# Antibody substitutions against a phasin domain-containing protein

The target is a phasin domain-containing protein: MQDNMMDAFNAQTKQMFEPMRKMNSLMLNNMEKMTHYQLEAMKRYSQMGTERMRSATEIEDAESLRDFGTKQAEMMNELSQQMQEDARVMSEMSLQFKSEMEKMFSEAGQQMSEQAKAATKGEQPAKASSQSSRKS

The starting antibody Fv, with each chain numbered sequentially (H: heavy, L: light, target residues unprefixed): VH: QVQLVQSGAEVKKPGASVKVSCKAFGYTSTEDNVHWVRQAPGQGLEWVGWILPLIDQINYAQKFQGRVTMTRDTSISTAYMELSRLRSDDTAVYYCARQPYGKRYFAIWGQGTMVTVSS VL: DIQMTQSPSSVSASVGDRVTIACRASESVSNYLNWYQQRPGKAPQLLIYAASKLQSGVPSRFSGSGSGTDFTLTINSLQPEDFATYYCQQAYSSDVTFGGGTKLEIK

A model of the two together, with the target as the first chain:
């Protein structure tokens, strides 16, 4: 009796912890991807900024000032394109994460439902035997 | 300048798997998406999916969901496509192609890898 | 998914002719439409991006036009090296699709 109860407890415990471990791993992976992407984007934007400052040191006449202004406009357009692409990537990451979480919750719910069914069918016959042998 | 070199031709039996590699030479960014496109003999181009190497982000064409796996090794600038449960209609040339960051076109293509599935 | 329909599926023409290839999307792709050229036995090569912009190194006899759902590729004064298969490709969605291709053959 104690061995059967310990086996049932261990099996139920494993089923409980496995979904939680998978969920934590998924959350960690998403956070790492998001952080990595954002740091690389910030690095790119910083490099663009320092390049524009370096170009400003080359202004020495009206022609080079006009050239700087033209290239500044081109840079702003490129920055806009990069920010738009970065937003798309982060949005796709978030949608994929949401989809994976929904799948995991659905699977966990089915597993919990099957466990509840097994528990109600697995009533102990020893309990029934004990009751029948005692008549007060 | 930048060149994509793919692994060699493969002959496989139905039910097997194939893994094709695509190595970049010259400077490329891990922020460029790597696309896989196949072409059956005498047929048009068919998109299989893409991977973003920087963050291992995947997007597969619905037709290939569950049979294709795209991976990468950024330390050697190489992308991989694995197709499982092969059947005869998977016979095709498989291309890799790079989409430059922030652009919406395939600028550079690999030479193609012929995969033949026959019994 | 966005379906891309190319017409015609093949064209027979002579050197010096003008050829027009049409591509229709099942829904608007704005100007995110690319054209590729594929010579026999070779990988595709980018010709035109953003519907009308020529890729570096592409001869000026190639031009693209259109927006939304209807696009055209025009080749003025065909040269012998232009006999190839041409594909349109929408890049509006992250799920890329190609047209069925147009084979350009010598008459």
């Amino acid at each position: 009796m104690q061995d059967n109860m310990m086996d049932a407890f261990n099996a139920q415990t494993k089923q409980m912890f496995e979904p939680m471990r998978k969920m934590n791993s998924l959350m960690l992976n998403n956070m790492e991807k998001m952080t990595h992407y954002q740091l690389e984007a910030m690095k790119r934007y910083s490099q663009m900024g320092t390049e524009r400052m370096r170009s400003a040191t080359e202004i020495e006449d009206a022609e080079s000032l006009r050239d700087f202004g033209t290239k500044q406009a081109e840079m702003m357009n490129e920055l806009s394109q990069q920010m738009q692409e970065d937003a798309r990537v982060m949005s796709e990451m978030s949608l994929q994460f949401k989809s994976e979480m929904e799948k995991m919750f659905s699977e966990a719910g089915q597993q919990m439902s099957e466990q509840a069914k097994a528990a109600t069918k697995g009533e102990q016959p020893a309990k029934a035997s004990s009751q029948s042998s005692r008549k007060s | 300048q930048v060149q994509l070199v793919q692994s060699g031709a493969e002959v496989k039996k139905p039910g097997a798997s194939v893994k094709v590699s695509c190595k970049a030479f010259g400077y490329t960014s891990t922020e460029d998406n790597v696309h896989w496109v196949r072409q059956a003999p005498g047929q048009g181009l068919e998109w299989v999916g893409w991977i973003l190497p920087l963050i291992d982000q995947i997007n597969y064409a619905q037709k290939f969901q569950g049979r294709v796996t795209m991976t990468r090794d950024t330390s050697i600038s190489t992308a991989y496509m694995e197709l499982s449960r092969l059947r005869s209609d998977d016979t095709a040339v498989y291309y890799c192609a790079r989409q430059p960051y922030g652009k919406r076109y395939f600028a550079i293509w690999g030479q193609g890898t012929m995969v033949t599935v026959s019994s | 998914d966005i379906q891309m329909t190319q017409s015609p599926s093949s064209v027979s023409a002579s050197v010096g002719d003008r050829v027009t290839i049409a591509c229709r999307a099942s829904e608007s792709v704005s100007n995110y439409l690319n054209w590729y050229q594929q010579r026999p036995g070779k990988a595709p090569q980018l010709l035109i991006y953003a519907a009308s912009k020529l890729q570096s190194g592409v001869p000026s006899r190639f031009s693209g036009s259109g927006s939304g759902t209807d696009f055209t590729l025009t080749i003025n004064s065909l040269q012998p090296e232009d006999f190839a298969t041409y594909y349109c490709q929408q890049a509006y969605s992250s799920d890329v699709t190609f047209g069925g291709g147009t084979k350009l053959e010598i008459k």

All structures and binding changes described here are computed predictions, not measurements.

## The heavy-chain loops

What does H:Gly102Leu do to the starting design?

It gives a poorer predicted binder. The glycine, in CDR-H3, only grazes the target's Gln81 and Glu85. Leucine may be too bulky here or may alter the loop's shape, but the candidate cannot be placed reliably on the target, so neither idea can be checked.

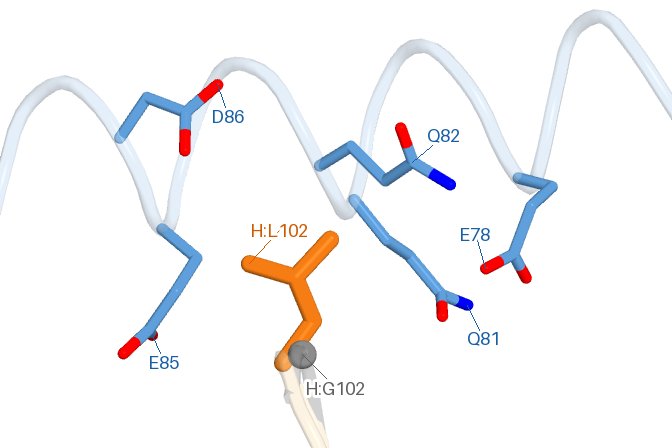
H:Gly102Leu is overlaid on the earlier pose near Gln81 and Glu85, with the old residue gray, the new one orange and target residues blue. These views use one predicted model apiece and draw its polar contacts as dashes; some don't hold up in repeat predictions, and the text doesn't count them.

How does H:Tyr101Arg + H:Arg104Ile + L:Ser94Thr compare with the start?

It ranks lower, and its binding geometry is uncertain. In the start, H:Tyr101 hydrogen-bonds to Arg44 and Asp86, H:Arg104 lies against Arg88, and L:Ser94 touches Glu92. An arginine at H:101 would bring positive charge toward Arg44, a plausible cost, though the substitutions cannot be judged separately.

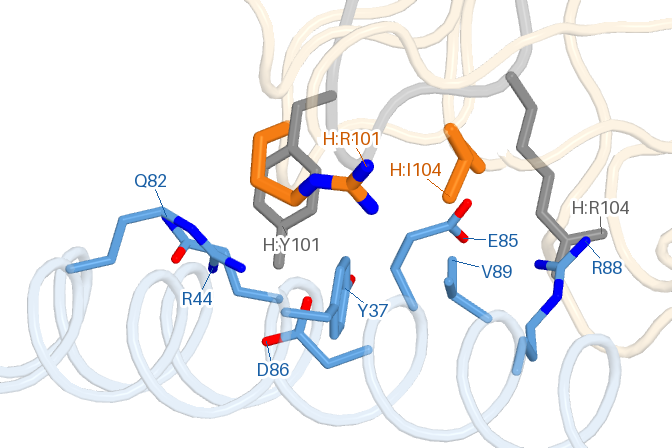
H:Tyr101Arg + H:Arg104Ile are shown with target residues including Arg44, Asp86 and Arg88.

What follows from H:Leu54Val + H:Tyr101Met + H:Arg104Phe?

This is a far poorer predicted binder, so the start remains the current lead. H:Leu54, in CDR-H2, rests on His36, Tyr37 and Glu40. Valine has less reach, and methionine at H:101 lacks tyrosine's hydrogen-bonding hydroxyl. Either could matter, but no dependable structure shows the new contacts.

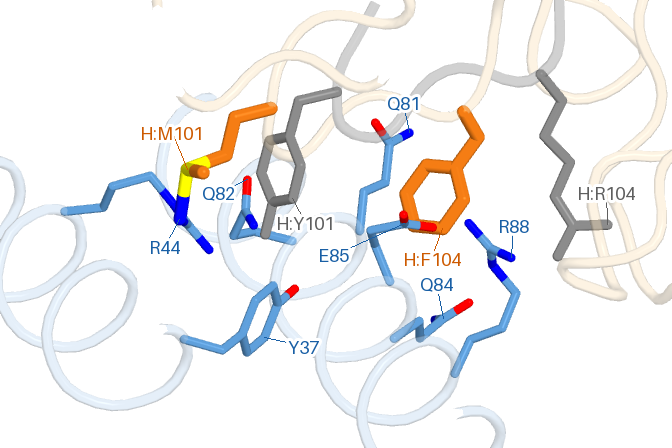
H:Tyr101Met + H:Arg104Phe appear beside the target's Arg44, Gln82, Glu85 and Arg88.

What is the effect of H:Ile55Val?

It is predicted to be beneficial and becomes the current lead. Isoleucine contacts Lys33, Tyr37 and Met93, whereas valine, one carbon smaller, contacts Lys33, His36 and Tyr37. The neighboring H:Asp56 loses its backbone hydrogen bond to Lys33. Both branched, nonpolar side chains suit this patch, and the contacts do not clearly explain the gain.

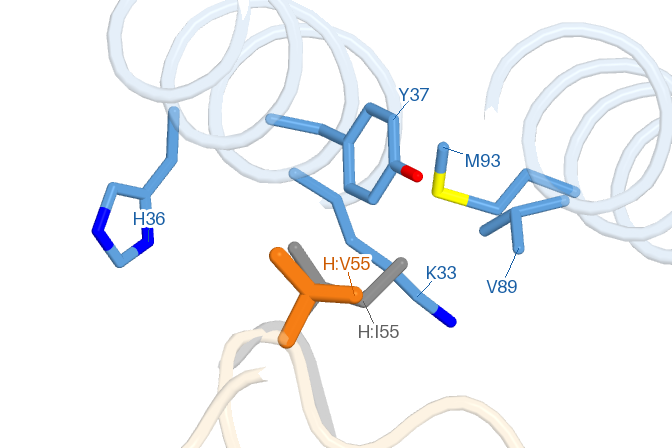
H:Ile55Val is shown among the target's Lys33, His36, Tyr37 and Met93.

Where does H:Leu54Tyr + H:Tyr101Glu + H:Gly102Asn rank?

It ranks far lower than the current lead and is dropped. No trustworthy complex emerges, so any cause is an inference. Glutamate removes the ring that lies against Arg44, Gln82 and Glu85, and would put negative charge near Glu85 and Asp86. The larger residues at H:54 and H:102 might also crowd the target.

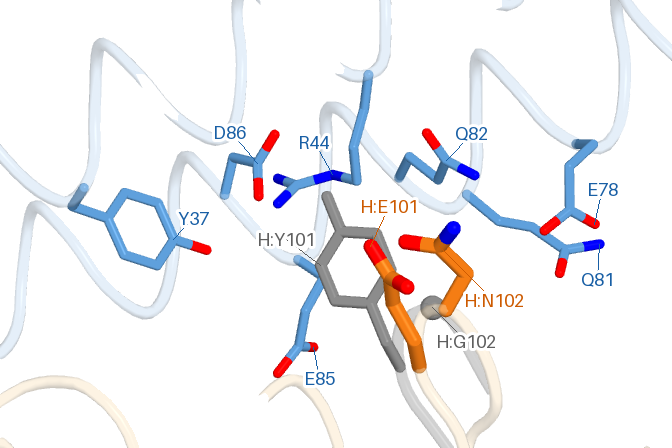
H:Tyr101Glu + H:Gly102Asn are overlaid on the earlier pose near the target's Arg44, Gln81, Glu85 and Asp86.

How does H:Glu31Asp + H:Val55Asp + H:Asp56Gln fare?

The combination is predicted to be strongly deleterious, and its placement is unresolved. In the current lead, H:Glu31 of CDR-H1 forms a salt bridge with Arg44, which a shorter aspartate might struggle to reach. Aspartate at H:55 would put a charge where valine packs against His36 and Tyr37. H:Asp56 only brushes Lys33 and has little contact to lose.

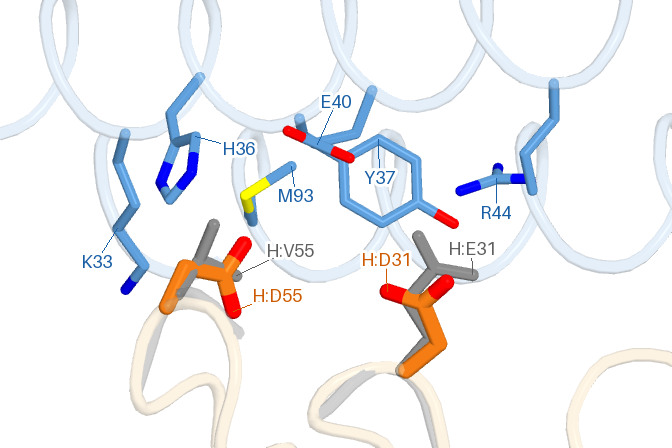
H:Glu31Asp + H:Val55Asp are overlaid on the earlier pose with the target's Lys33, Tyr37, Glu40 and Arg44.

What happens with H:Gly102Pro?

The candidate is a better predicted binder and takes over as the current lead. Where glycine hardly met the target, proline packs against Gln81 and Gln82. Elsewhere, H:Gln99 gains a hydrogen bond to Glu85, H:Arg104 bonds to the Gln84 backbone, and H:Asn59 meets Glu92, while H:Leu52 leaves Val89 and H:Val55 leaves Lys33.

Since leucine ranks lower at this position, added bulk alone is an unlikely reason. Proline's compact ring may supply contact while holding the loop in a suitable shape.

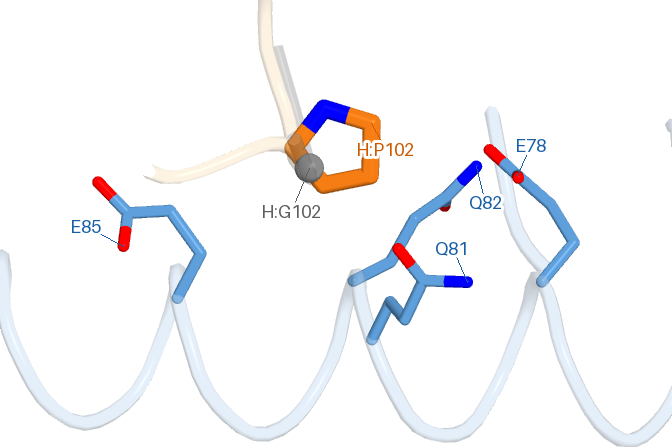
H:Gly102Pro is shown with the target's Glu78, Gln81, Gln82 and Glu85.

In this setting, what does the reversal H:Val55Ile do?

It is predicted to be neutral, so valine stays. Both side chains now contact His36, Tyr37 and Met93. The earlier preference for valine therefore seems to depend on the surrounding design.

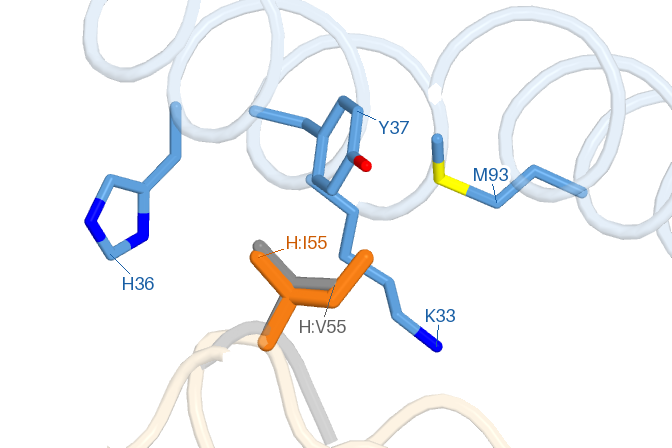
H:Val55Ile appears beside the target's Lys33, His36, Tyr37 and Met93.

## CDR-L3 and the neighboring heavy-chain loops

How does H:Val55Ile + H:Gln57Leu + L:Ala91Asn compare with the current lead?

It ranks higher, and all three substitutions are carried forward. H:Ile55 adds Lys33 to the residues that valine touched. H:Leu57 gives up glutamine's hydrogen bonds to Lys33 and Gln96 but stays against Met93, a good nonpolar partner. L:Ala91 scarcely reached Arg88, whereas asparagine hydrogen-bonds to it through both backbone and side chain.

The backbones of H:Asp56 and H:Ile58 also bond to Lys33 and Gln96 respectively, and H:Leu52 regains Val89, though H:Asn59 leaves Glu92. H:Val55Ile alone is neutral, which suggests that the gain involves one or both of the other substitutions.

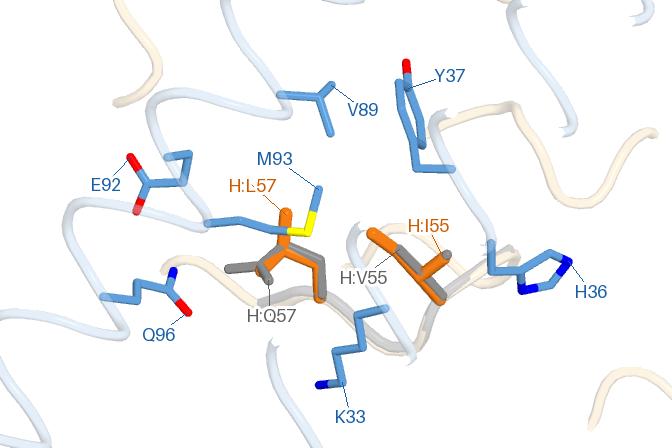
H:Val55Ile + H:Gln57Leu are shown with the target's Lys33, Tyr37, Met93 and Gln96.

What does L:Asp95Pro change?

The candidate ranks about level and is not kept. Neither residue makes lasting contact with the target. Shifts elsewhere may offset each other: H:Asn59 bonds to Glu92 and H:Pro102 reaches Glu85, while H:Leu52 leaves Tyr37 and the side chains of H:Arg104 and L:Asn91 lose hydrogen bonds to Gln84 and Arg88 respectively.

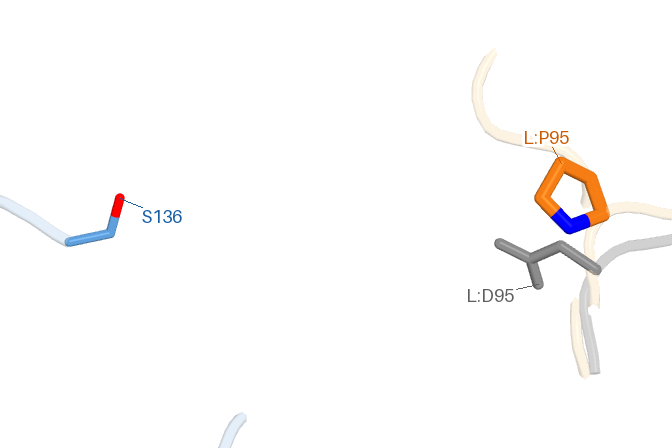
L:Asp95Pro is drawn with the target's Ser136.

What results from H:Gln99Leu + H:Tyr101Asn + L:Ser93Asp?

The result is a poorer predicted binder, and the current lead stands. H:Asn101 only skims Arg44, Gln82 and Glu85, without tyrosine's packing or its hydrogen bonds to Arg44 and Asp86. H:Leu99 loses glutamine's faint contacts, and L:Asp93 loses serine's backbone bond to Arg88. L:Tyr32 engages Arg88 as the L:Asn91 side chain lets go. Losing H:Tyr101 is a likely cost, though it is not tested alone.

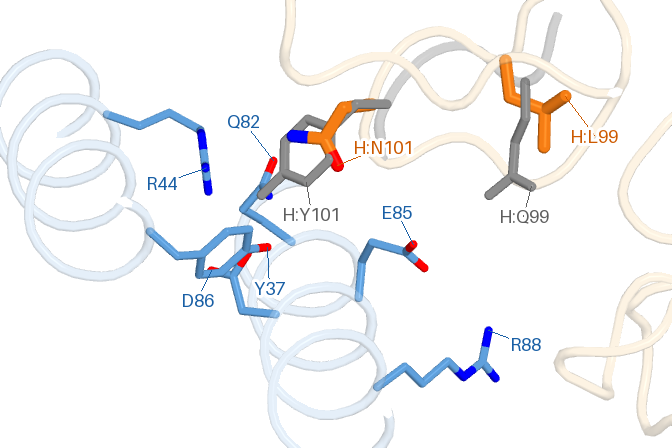
H:Gln99Leu + H:Tyr101Asn appear with the target's Arg44, Glu85, Asp86 and Arg88.

How does L:Asp95Ser fare?

It is predicted to be neutral, and aspartate is retained. Serine, like aspartate and proline, has no persistent target contact here, which probably explains the tolerance.

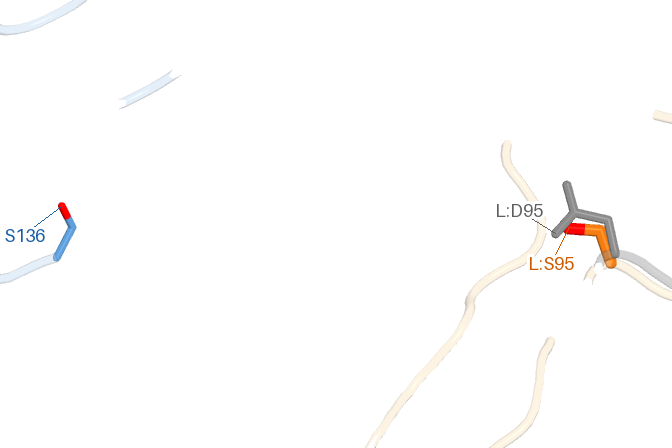
L:Asp95Ser is drawn with the target's Ser136.

What is the effect of L:Ser93Gln?

The ranking is essentially unchanged, so serine stays. Both residues bond to Arg88 through the backbone, an interaction that need not depend on a particular side chain. H:Pro102 gains contact with Glu85, while L:Asn91 loses its backbone bond to Arg88.

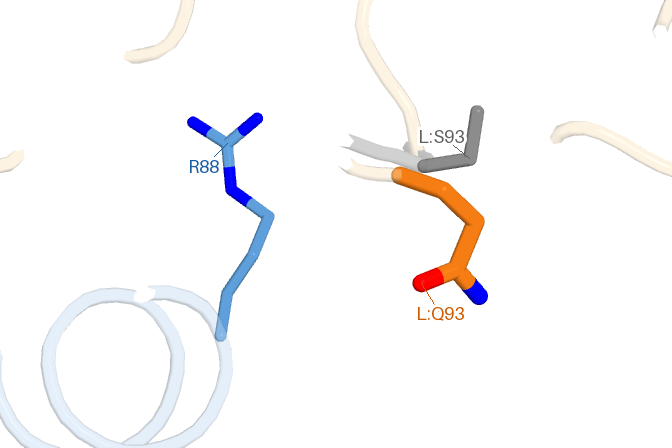
L:Ser93Gln is shown beside the target's Arg88.

## CDR-H2 beside the target's Met93

Where does H:Leu57Tyr rank?

It ranks about the same as the current lead and is not adopted. Tyrosine keeps the Met93 contact, packs against Gln96, and hydrogen-bonds to Gln96 and the Glu92 backbone. However, H:Trp50 leaves Glu92, H:Leu52 leaves Val89, and L:Tyr92 loses its backbone bond to Arg88. These losses may cancel the local gains.

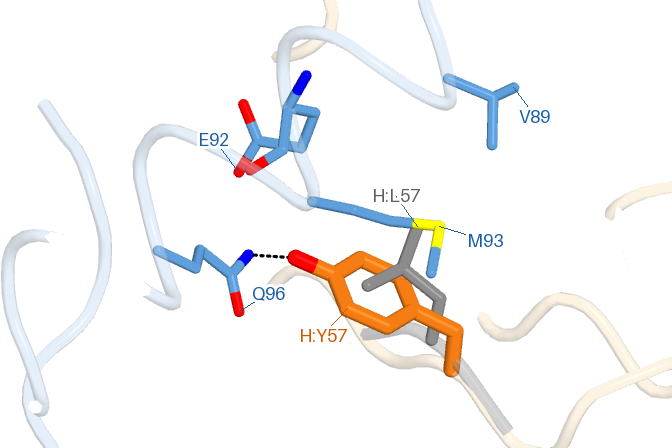
H:Leu57Tyr appears with the target's Val89, Glu92, Met93 and Gln96.

## The whole interface

The best design carries H:Gln57Leu + H:Gly102Pro + L:Ala91Asn and is a far better predicted binder than the start: VH: QVQLVQSGAEVKKPGASVKVSCKAFGYTSTEDNVHWVRQAPGQGLEWVGWILPLIDLINYAQKFQGRVTMTRDTSISTAYMELSRLRSDDTAVYYCARQPYPKRYFAIWGQGTMVTVSS VL: DIQMTQSPSSVSASVGDRVTIACRASESVSNYLNWYQQRPGKAPQLLIYAASKLQSGVPSRFSGSGSGTDFTLTINSLQPEDFATYYCQQNYSSDVTFGGGTKLEIK

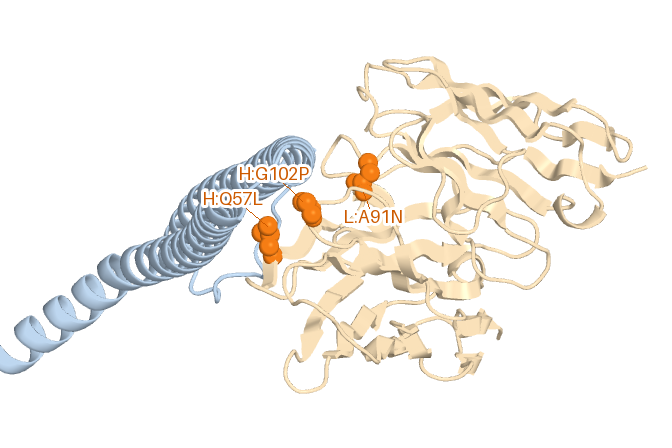
The final complex shows the target in pale blue, the binder in pale orange and the side chains that differ from the start as orange spheres.

The predictions favor nonpolar CDR-H2 side chains against the target's helices: H:Leu52 and H:Leu54 around Tyr37, valine or isoleucine at H:55, and leucine or tyrosine at H:57 against Met93. In CDR-H3 they favor H:Tyr101, spanning Arg44 and Asp86, followed by a compact proline against Gln81 and Gln82. H:Glu31 supplies a salt bridge to Arg44. In CDR-L3, the favored design offers Arg88 hydrogen-bond acceptors from the L:Asn91 side chain and the backbone of L:91 to L:93, while L:95 tolerates the changes tried.

The predictions argue against leucine at H:102 and, on the evidence of combined substitutions only, against replacing H:Tyr101, resizing H:Leu54 or placing an acid at H:55.